Student: The site on our target, a bacterial Ryanodine receptor Ryr domain-containing protein, is mostly helical and mixes small, aromatic and charged side chains. How can a nanobody cover the greasy parts while accommodating the charges?

The target sequence is: MKIQEIASVCHEANRELCNALRDPSQRPWMEAEEWQRASAIAGVQFCLDNPKAPASANHNAWLKQKKAEGWVYGGVKDPVKKTHPCMVPYKDLPKEQQAKDHLFKAIVSALAPLLEG

The starting nanobody is: EVQLVESGGGVVQPGGSLRLSCAASGFTFSIFLMSWVRQAPGKGPEWVSSILGNGSLTLYADSVKGRFTISRDNSKNTLYLQMNSLRPEDTALYYCAKEFPFDYEFDYSSQGTLVTVSS

Predicted complex (target, then binder):
């Protein structure tokens, strides 16, 4: 398998999970914007490079950097006020958001042995 | 304070080359996915290229594959874009952007560097 194919599996798994949670906002992999596909591919490579990192690692690093930039919790994202609804500890994220992180990591770990090269 | 300062833009003929630089400060450069984004006059932002913090992965928009090369030097906190075989449609204001992996939003509050490809 190629890394793009792993990323597409992760994307489609997340999309179906979102549908089950009544959130149909995610588009099929082939209809996603180039930067969205690039971001998913980068996320797969990050997981491959850090196989022992917990599912929370990306969120915790993101949170640390956003705090350093002056961002705080707010119910909506507002770049002017620097508010973001995910500015909470990982354990306080909605369980469905935590599940998405675990699902992504689980898929990458399961498919990594099938990578070409 | 996070700062991203782009340089290396200019006016070139079609087929020419330019090398853009982005000097970063105020954050741990080596952990962030870095990207180049461009905005042509009267158009919305267009993603160009990304490079993972450790340099292990580079990604390109289809419009620039084979012509542009992204790189980084983590010891100098500097991001680069080598642009070859430039075309008039590459004319744009080019920004570097700091992005964390899995964060699908760009943070580009810099001034950018202007690239003009004139025939």
């Amino acid at each position: 398998m190629k890394i793009q194919e792993i990323a597409s599996v992760c994307h489609e798994a997340n999309r179906e999970l979102c549908n089950a949670l009544r959130d149909p906002s995610q588009r099929p992999w082939m209809e996603a914007e180039e930067w969205q596909r690039a971001s998913a591919i980068a996320g797969v490579q990050f997981c491959l490079d850090n196989p022992k990192a917990p599912a929370s690692a990306n969120h915790n690093a993101w949170l640390k950097q956003k705090k350093a930039e002056g961002w705080v919790y707010g119910g909506v994202k507002d770049p002017v006020k620097k508010t973001h609804p995910c500015m909470v500890p990982y354990k306080d994220l909605p369980k469905e958001q935590q599940a998405k992180d675990h699902l992504f990591k689980a898929i990458v770990s399961a498919l990594a042995p099938l990578l070409e090269g | 304070e996070v700062q991203l300062v782009e340089s290396g833009g200019g006016v070139v003929q079609p087929g020419g080359s330019l090398r853009l630089s982005c000097a970063a400060s105020g954050f741990t450069f080596s952990i962030f996915l870095m990207s180049w984004v461009r905005q042509a006059p009267g158009k919305g932002p267009e993603w160009v290229s990304s490079i993972l913090g450790n340099g292990s992965l580079t990604l390109y928009a289809d419009s620039v594959k084979g012509r542009f090369t992204i790189s980084r030097d983590n010891s100098k906190n500097t991001l680069y874009l080598q642009m070859n075989s430039l075309r008039p449609e590459d004319t744009a204001l080019y920004y570097c952007a700091k992005e964390f992996p899995f964060d699908y939003e760009f943070d580009y509050s810099s001034q950018g560097t202007l690239v003009t490809v004139s025939s």

Tutor: We can compare each mutant with the running best, with mutations always on the binder. The structures and their binding effects are all computed from modelled interfaces, not measured.

Student: Binder P101 rests against target F46. Tell me whether P101I gains or loses affinity.

Tutor: It gains predicted affinity and becomes the running best. Isoleucine keeps target F46 and adds A42, while binder E105 loses its packing against target K77. The branched side chain may cover this hydrophobic patch better, or removing proline may free the loop.

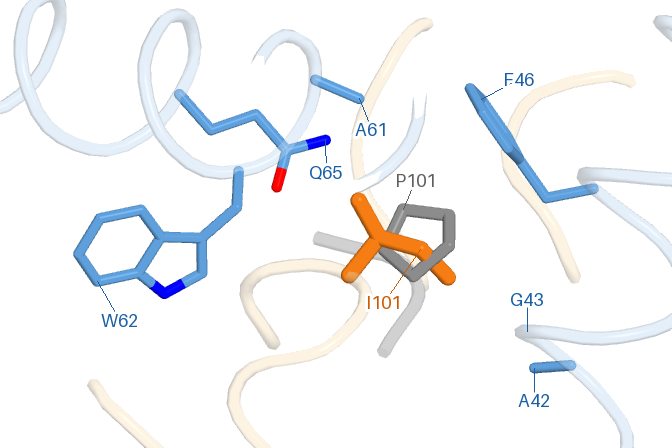
P101I is shown with the old side chain gray, the new one orange and target residues, including A42 and F46, blue. Each close-up shows one of several predicted models, with close polar atoms joined by dashes; the text counts only contacts that most of the models share.

Student: Binder I101 now touches target A42 and F46. Does I101V cost us anything in binding?

Tutor: No, predicted binding holds, and the running best keeps isoleucine. Valine only grazes target A42, G43 and F46, so snug packing may not be the whole advantage over proline.

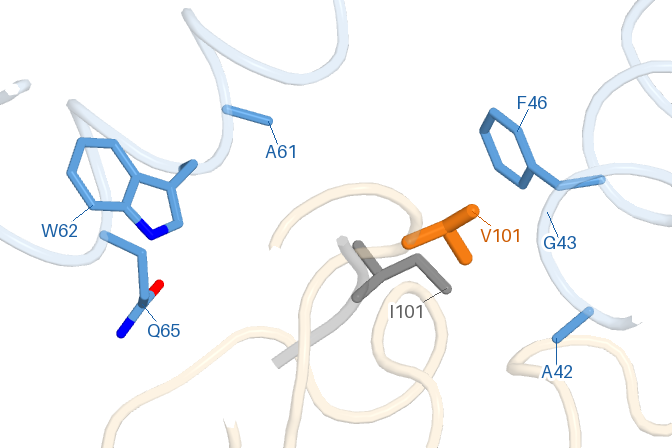
I101V is shown near target A42, G43 and F46.

Student: Binder I31 brushes target Q65, and binder L57 lies against target I41, A42 and Q45. Rate I31Q+L57V.

Tutor: Very harmful, by prediction. The mutant has no reliable placement on the target. Shortening the leucine may remove useful packing, but either mutation could be responsible.

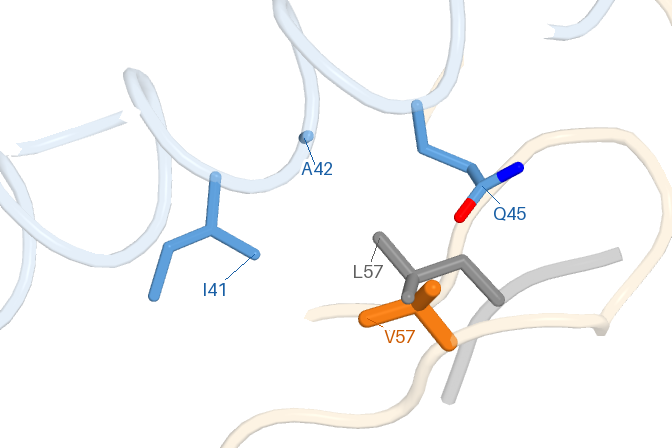
L57V is shown near target I41, A42 and Q45.

Student: Binder F100 has no stable contact in the running best, while E105 forms a salt bridge with target K77. Does F100N+E105Q gain or lose affinity?

Tutor: It loses a great deal of predicted affinity, and its bound position is uncertain. Glutamine cannot keep the salt bridge, and asparagine removes an aromatic ring, so both could contribute.

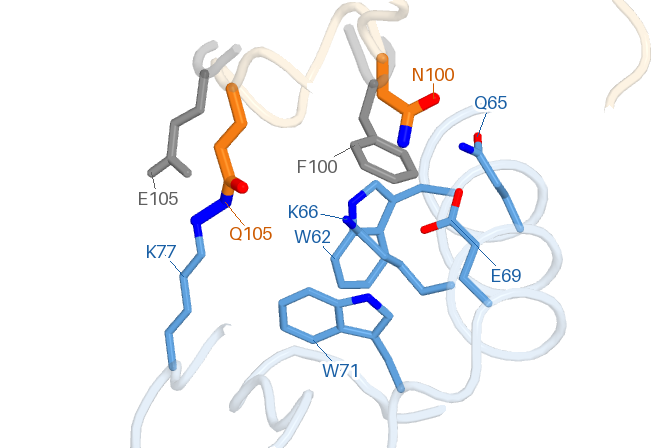
F100N+E105Q is shown near target W62, Q65 and K77.

Student: Binder F102 touches target G43, N58 and F104, and the binder's own Y104 touches target S39. Does F102L+Y104F cost us anything?

Tutor: No cost is predicted, and the running best stays. Leucine retains target N58 and F104 but loses G43, phenylalanine retains target S39, and binder L57 loses target A42. Both mutations may be tolerated, or their effects may cancel.

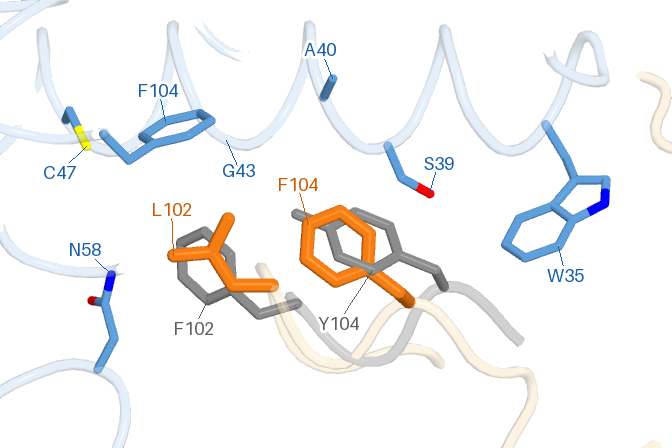
F102L+Y104F is shown near target S39, G43, N58 and F104.

Student: Rate I31E, at the binder position that lightly touches target Q65.

Tutor: Harmful to predicted binding, most likely. Glutamate finds no lasting partner, although binder E105 regains packing against target K77. These contacts don't explain the loss.

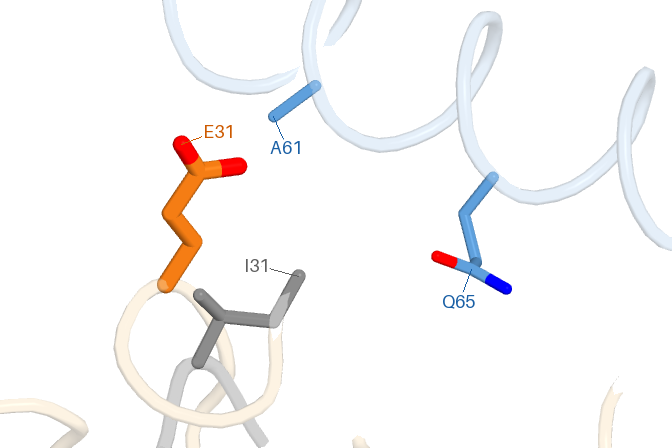
I31E is shown near target A61 and Q65.

Student: Binder E105 pairs with target K77. Tell me whether E105Y gains or loses affinity.

Tutor: It loses predicted affinity. Tyrosine merely skims target K77, and binder K98 gains contact with target Q65. A neutral ring probably cannot replace the attraction between carboxylate and lysine.

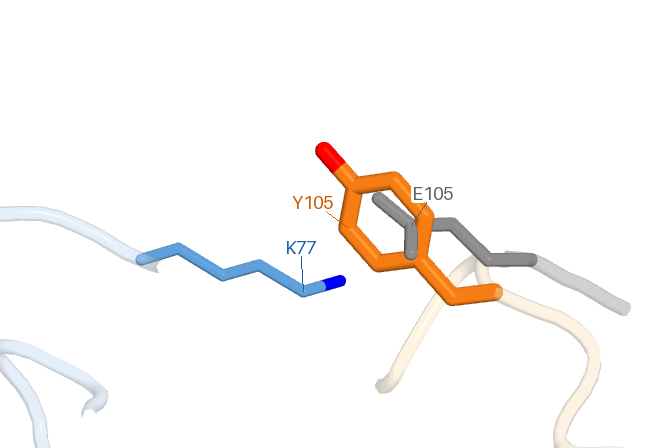
E105Y is shown near target K77.

Student: Binder Y104 sits against target S39. Does Y104V cost us anything?

Tutor: No, modelled binding holds, and the running best keeps tyrosine. Valine touches target W35 instead, and binder I101 gains a backbone hydrogen bond to target N58. These may compensate for the missing ring.

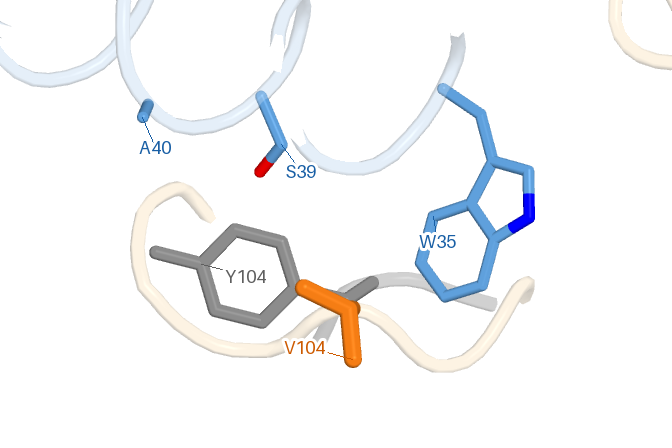
Y104V is shown near target W35, S39 and A40.

Student: Binder F100 still lacks a consistent target partner. Rate F100T.

Tutor: It is predicted to be very harmful, leaving no dependable bound arrangement. This single mutation shows that the position matters, though its contacts here don't say why. Perhaps the ring supports the shape of the binding loop.

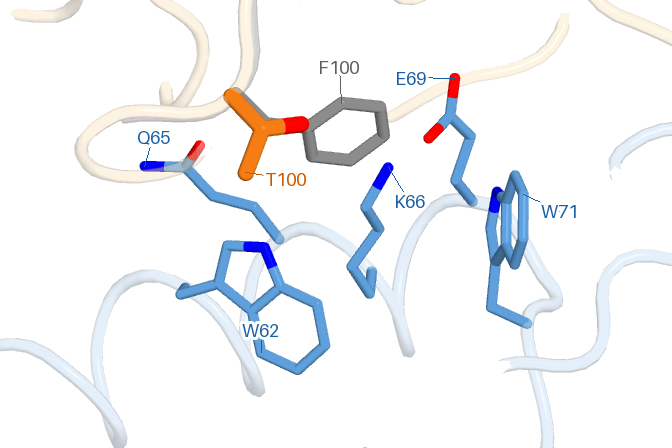
F100T is shown near target W62, Q65 and K66.

Student: Binder L33 touches target A42, and binder K98 forms a salt bridge with target E69. Does L33P+K98L gain or lose affinity?

Tutor: Predicted affinity falls sharply, and the mutant cannot be placed with confidence. Proline may distort the backbone, and leucine gives up the charge pair, but their effects can't be separated.

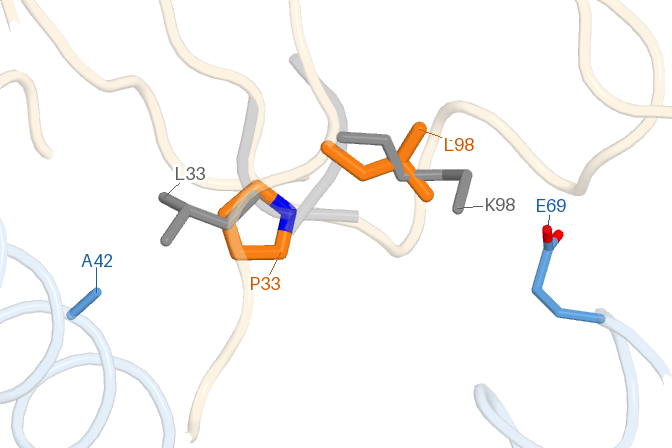
L33P+K98L is laid onto the earlier design's pose, near target A42 and E69.

Student: Binder F102 meets target G43, N58 and F104, while binder D103 grazes target W62 and K66. Does F102G+D103S cost us anything?

Tutor: No, computed binding holds, and the running best is unchanged. Neither new residue keeps a stable contact, but hydrogen bonds appear from the binder's G26 backbone to target Q65 and from binder E105 to target H84. These may offset the lost packing.

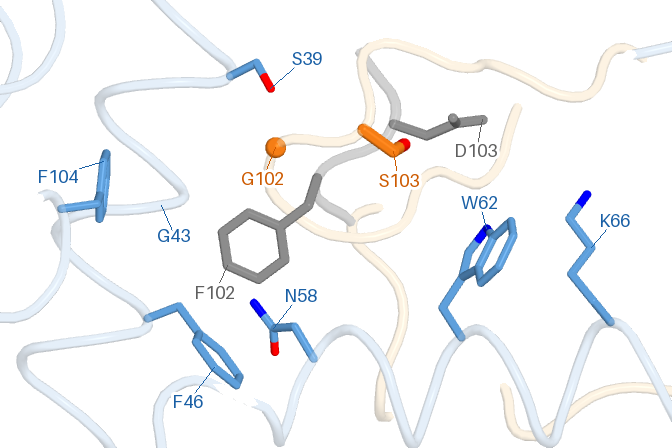
F102G+D103S is shown near target G43, N58, W62 and F104.

Student: Rate F100V+Y104I, given that binder F100 has no firm partner and Y104 touches target S39.

Tutor: Harmful, by prediction, with no trustworthy pose to inspect. Since valine is tolerated at binder position 104 and threonine is not at 100, losing F100 is the likelier cause.

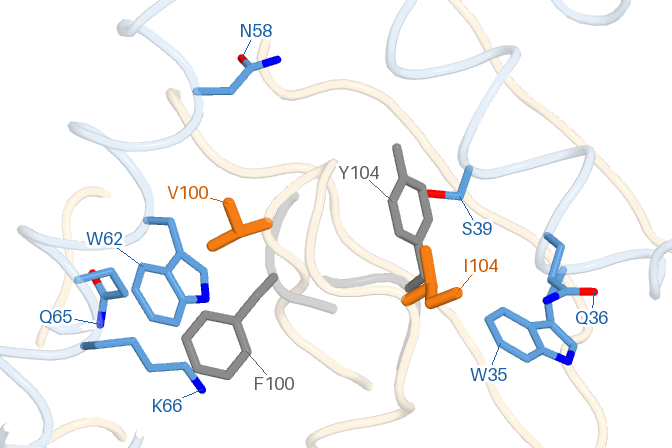
F100V+Y104I is shown near target W35, S39 and W62.

Student: Binder Y104 contacts target S39, and binder D107 just reaches target K66. Tell me whether Y104F+D107E gains or loses affinity.

Tutor: It gains a great deal of predicted affinity and becomes the running best. Binder F104 covers target S39 and A40, binder F102 adds target C47, and binder L57 loses target A42. Binder E107 lies near target E69, a like charge that hardly explains a gain. Dropping the hydroxyl may let the ring settle closer, but neither mutation is tested alone.

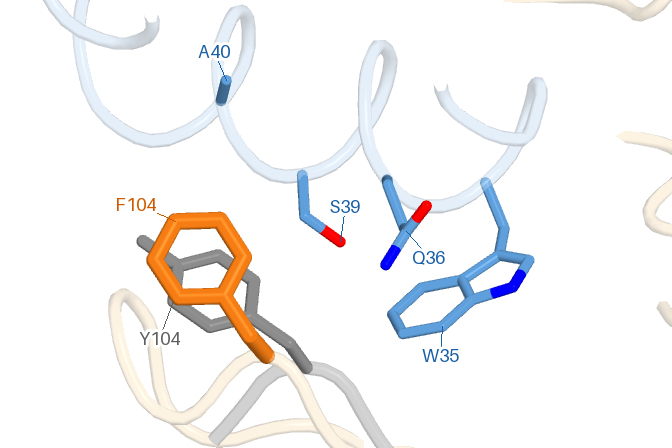
Y104F is shown near target W35, S39 and A40.

Student: Binder F106 leans on target W35. Does F106L cost us anything?

Tutor: No, it gains predicted binding and becomes the running best. Leucine keeps target W35, while binder L33 adds target S39 and binder L57 recovers target A42. The smaller side chain may let the binder seat better along the helix.

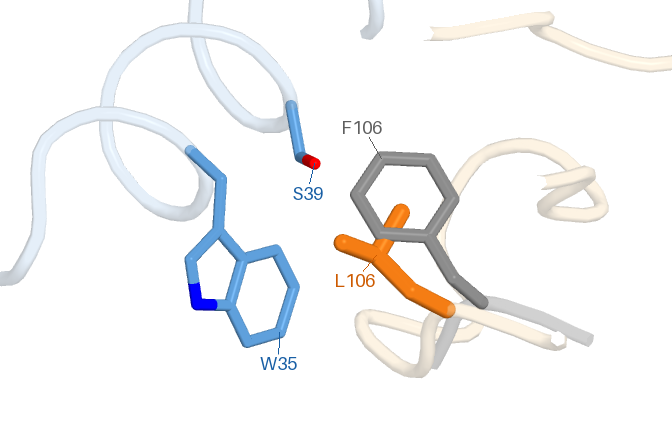
F106L is shown near target W35 and S39.

Student: Binder I101 now touches target A42, G43 and F46, with a backbone hydrogen bond to N58. Rate the reversion I101P.

Tutor: Harmful to predicted binding, most likely. Proline keeps target F46 and the hydrogen bond but loses A42 and G43, and binder L33 loses target S39. Binder F100 gains target Q65 and binder E107 forms a salt bridge with target K66, apparently too little to repay the lost helix coverage.

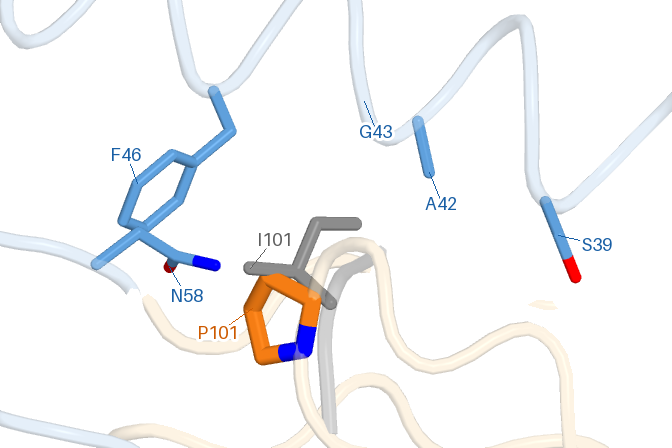
I101P is shown near target A42, G43, F46 and N58.

Student: Binder L33 covers target S39 and A42. Does L33V gain or lose affinity?

Tutor: It loses predicted affinity. Valine scarcely reaches target A42, and binder L57 and F104 lose target A42 and A40, respectively. Binder D62 gains a backbone hydrogen bond to target E34, but brings a like charge close. Valine is probably too short.

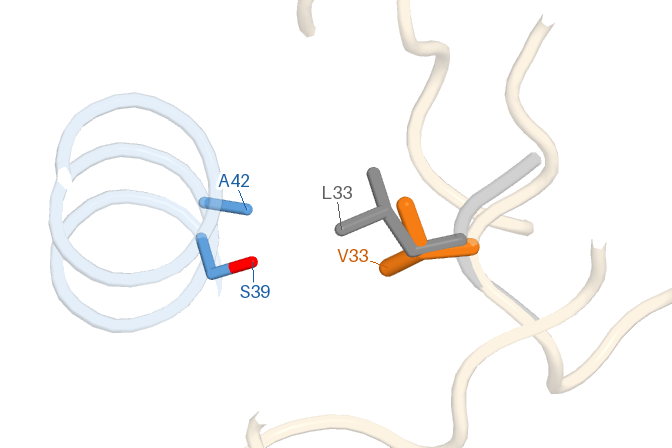
L33V is shown near target S39 and A42.

Student: Binder L52 touches target A42 and Q45, and binder L59 touches target A38 and I41. Does L52N+L59Y cost us anything?

Tutor: Yes, much predicted binding is lost, and no convincing pose remains. A polar amide and a bulky ring may both fit this largely aliphatic surface poorly, though neither is isolated.

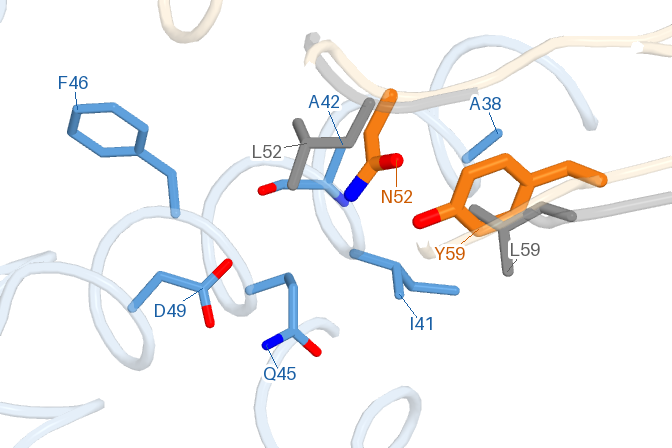
L52N+L59Y is shown near target A38, I41, A42 and Q45.

Student: Binder L33 lies on target S39 and A42, and binder L106 on target W35. Rate L33Y+L106I.

Tutor: Very harmful, the predictions say. Tyrosine keeps only target A42, and isoleucine has no lasting contact. Binder T28 and E99 lose hydrogen bonds to target Q65 and S39, and binder F102 loses target F46. Binder D103 gains packing against target W62, and binder D62 again approaches target E34. The altered side-chain shapes may shift the whole interface.

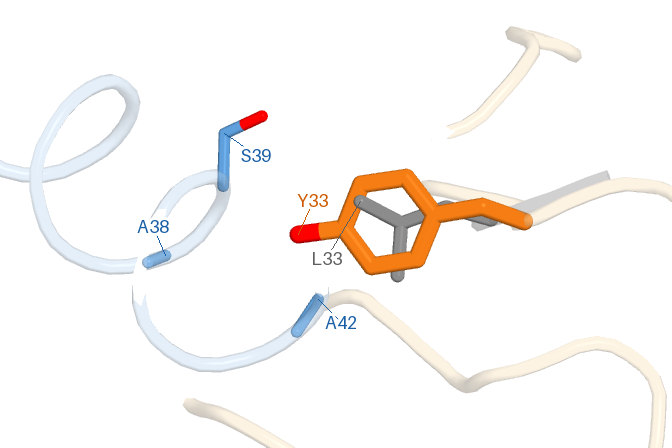
L33Y is shown near target A38, S39 and A42.

Student: Binder L57 spans target I41, A42 and Q45. Tell me whether L57I gains or loses affinity.

Tutor: Neither; predicted affinity is about unchanged, so leucine stays. Isoleucine keeps only target Q45, binder L52 trades target A42 for F46, and binder D62 nears the like charge of target E34. The neighbouring leucine's adjustment may compensate.

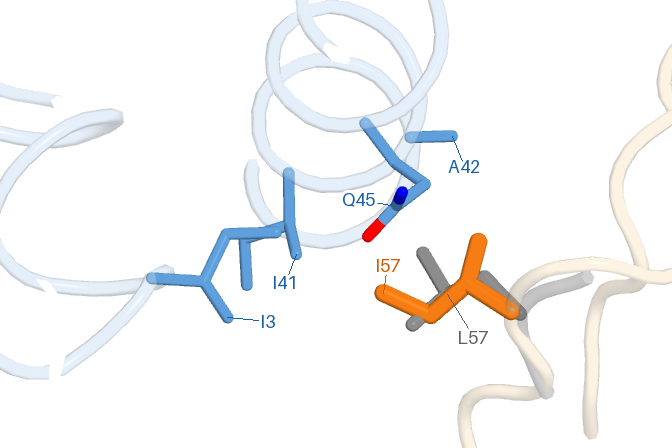
L57I is shown near target I41, A42 and Q45.

Student: Which design is best overall?

Tutor: The one carrying P101I+Y104F+F106L+D107E. It is predicted to bind far better than the start, with a confidently modelled interface.

Its sequence is: EVQLVESGGGVVQPGGSLRLSCAASGFTFSIFLMSWVRQAPGKGPEWVSSILGNGSLTLYADSVKGRFTISRDNSKNTLYLQMNSLRPEDTALYYCAKEFIFDFELEYSSQGTLVTVSS

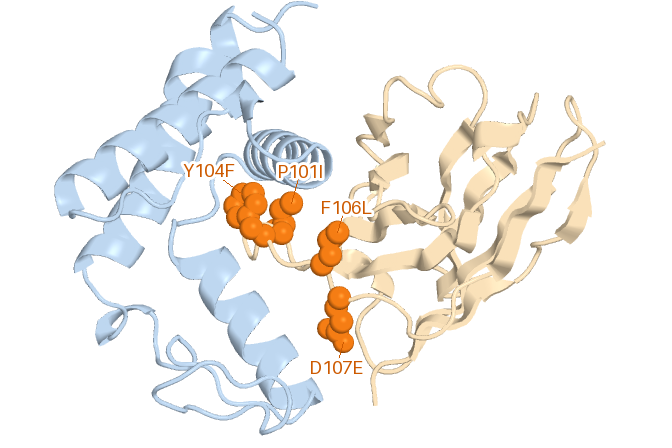
The final complex is shown with the target pale blue, the binder pale orange and the side chains that differ from the start as orange spheres.

Student: What does this target want from a binder?

Tutor: The predictions favor hydrophobic coverage of the target helix from W35 to F46, where small residues such as A38, S39 and A42 let side chains come close. That means leucine at binder positions 33 and 106, isoleucine or valine at 101, and aliphatic residues retained at 52, 57 and 59. They also favor keeping binder F100, which in the final design lies against target N58, A61 and W62.

Around that core, they favor binder E105 opposite target K77 and, less certainly, binder K98 opposite target E69. Binder F104 and E107 are favored as a pair, although positions 102 to 104 accept several substitutions. The changes to avoid in the binder are proline at 101, small replacements for F100, valine at 33, glutamate at 31 and loss of the charge at 105. Polar, bulky or proline replacements for the helix-facing leucines also look unfavorable, though that evidence comes from paired mutations.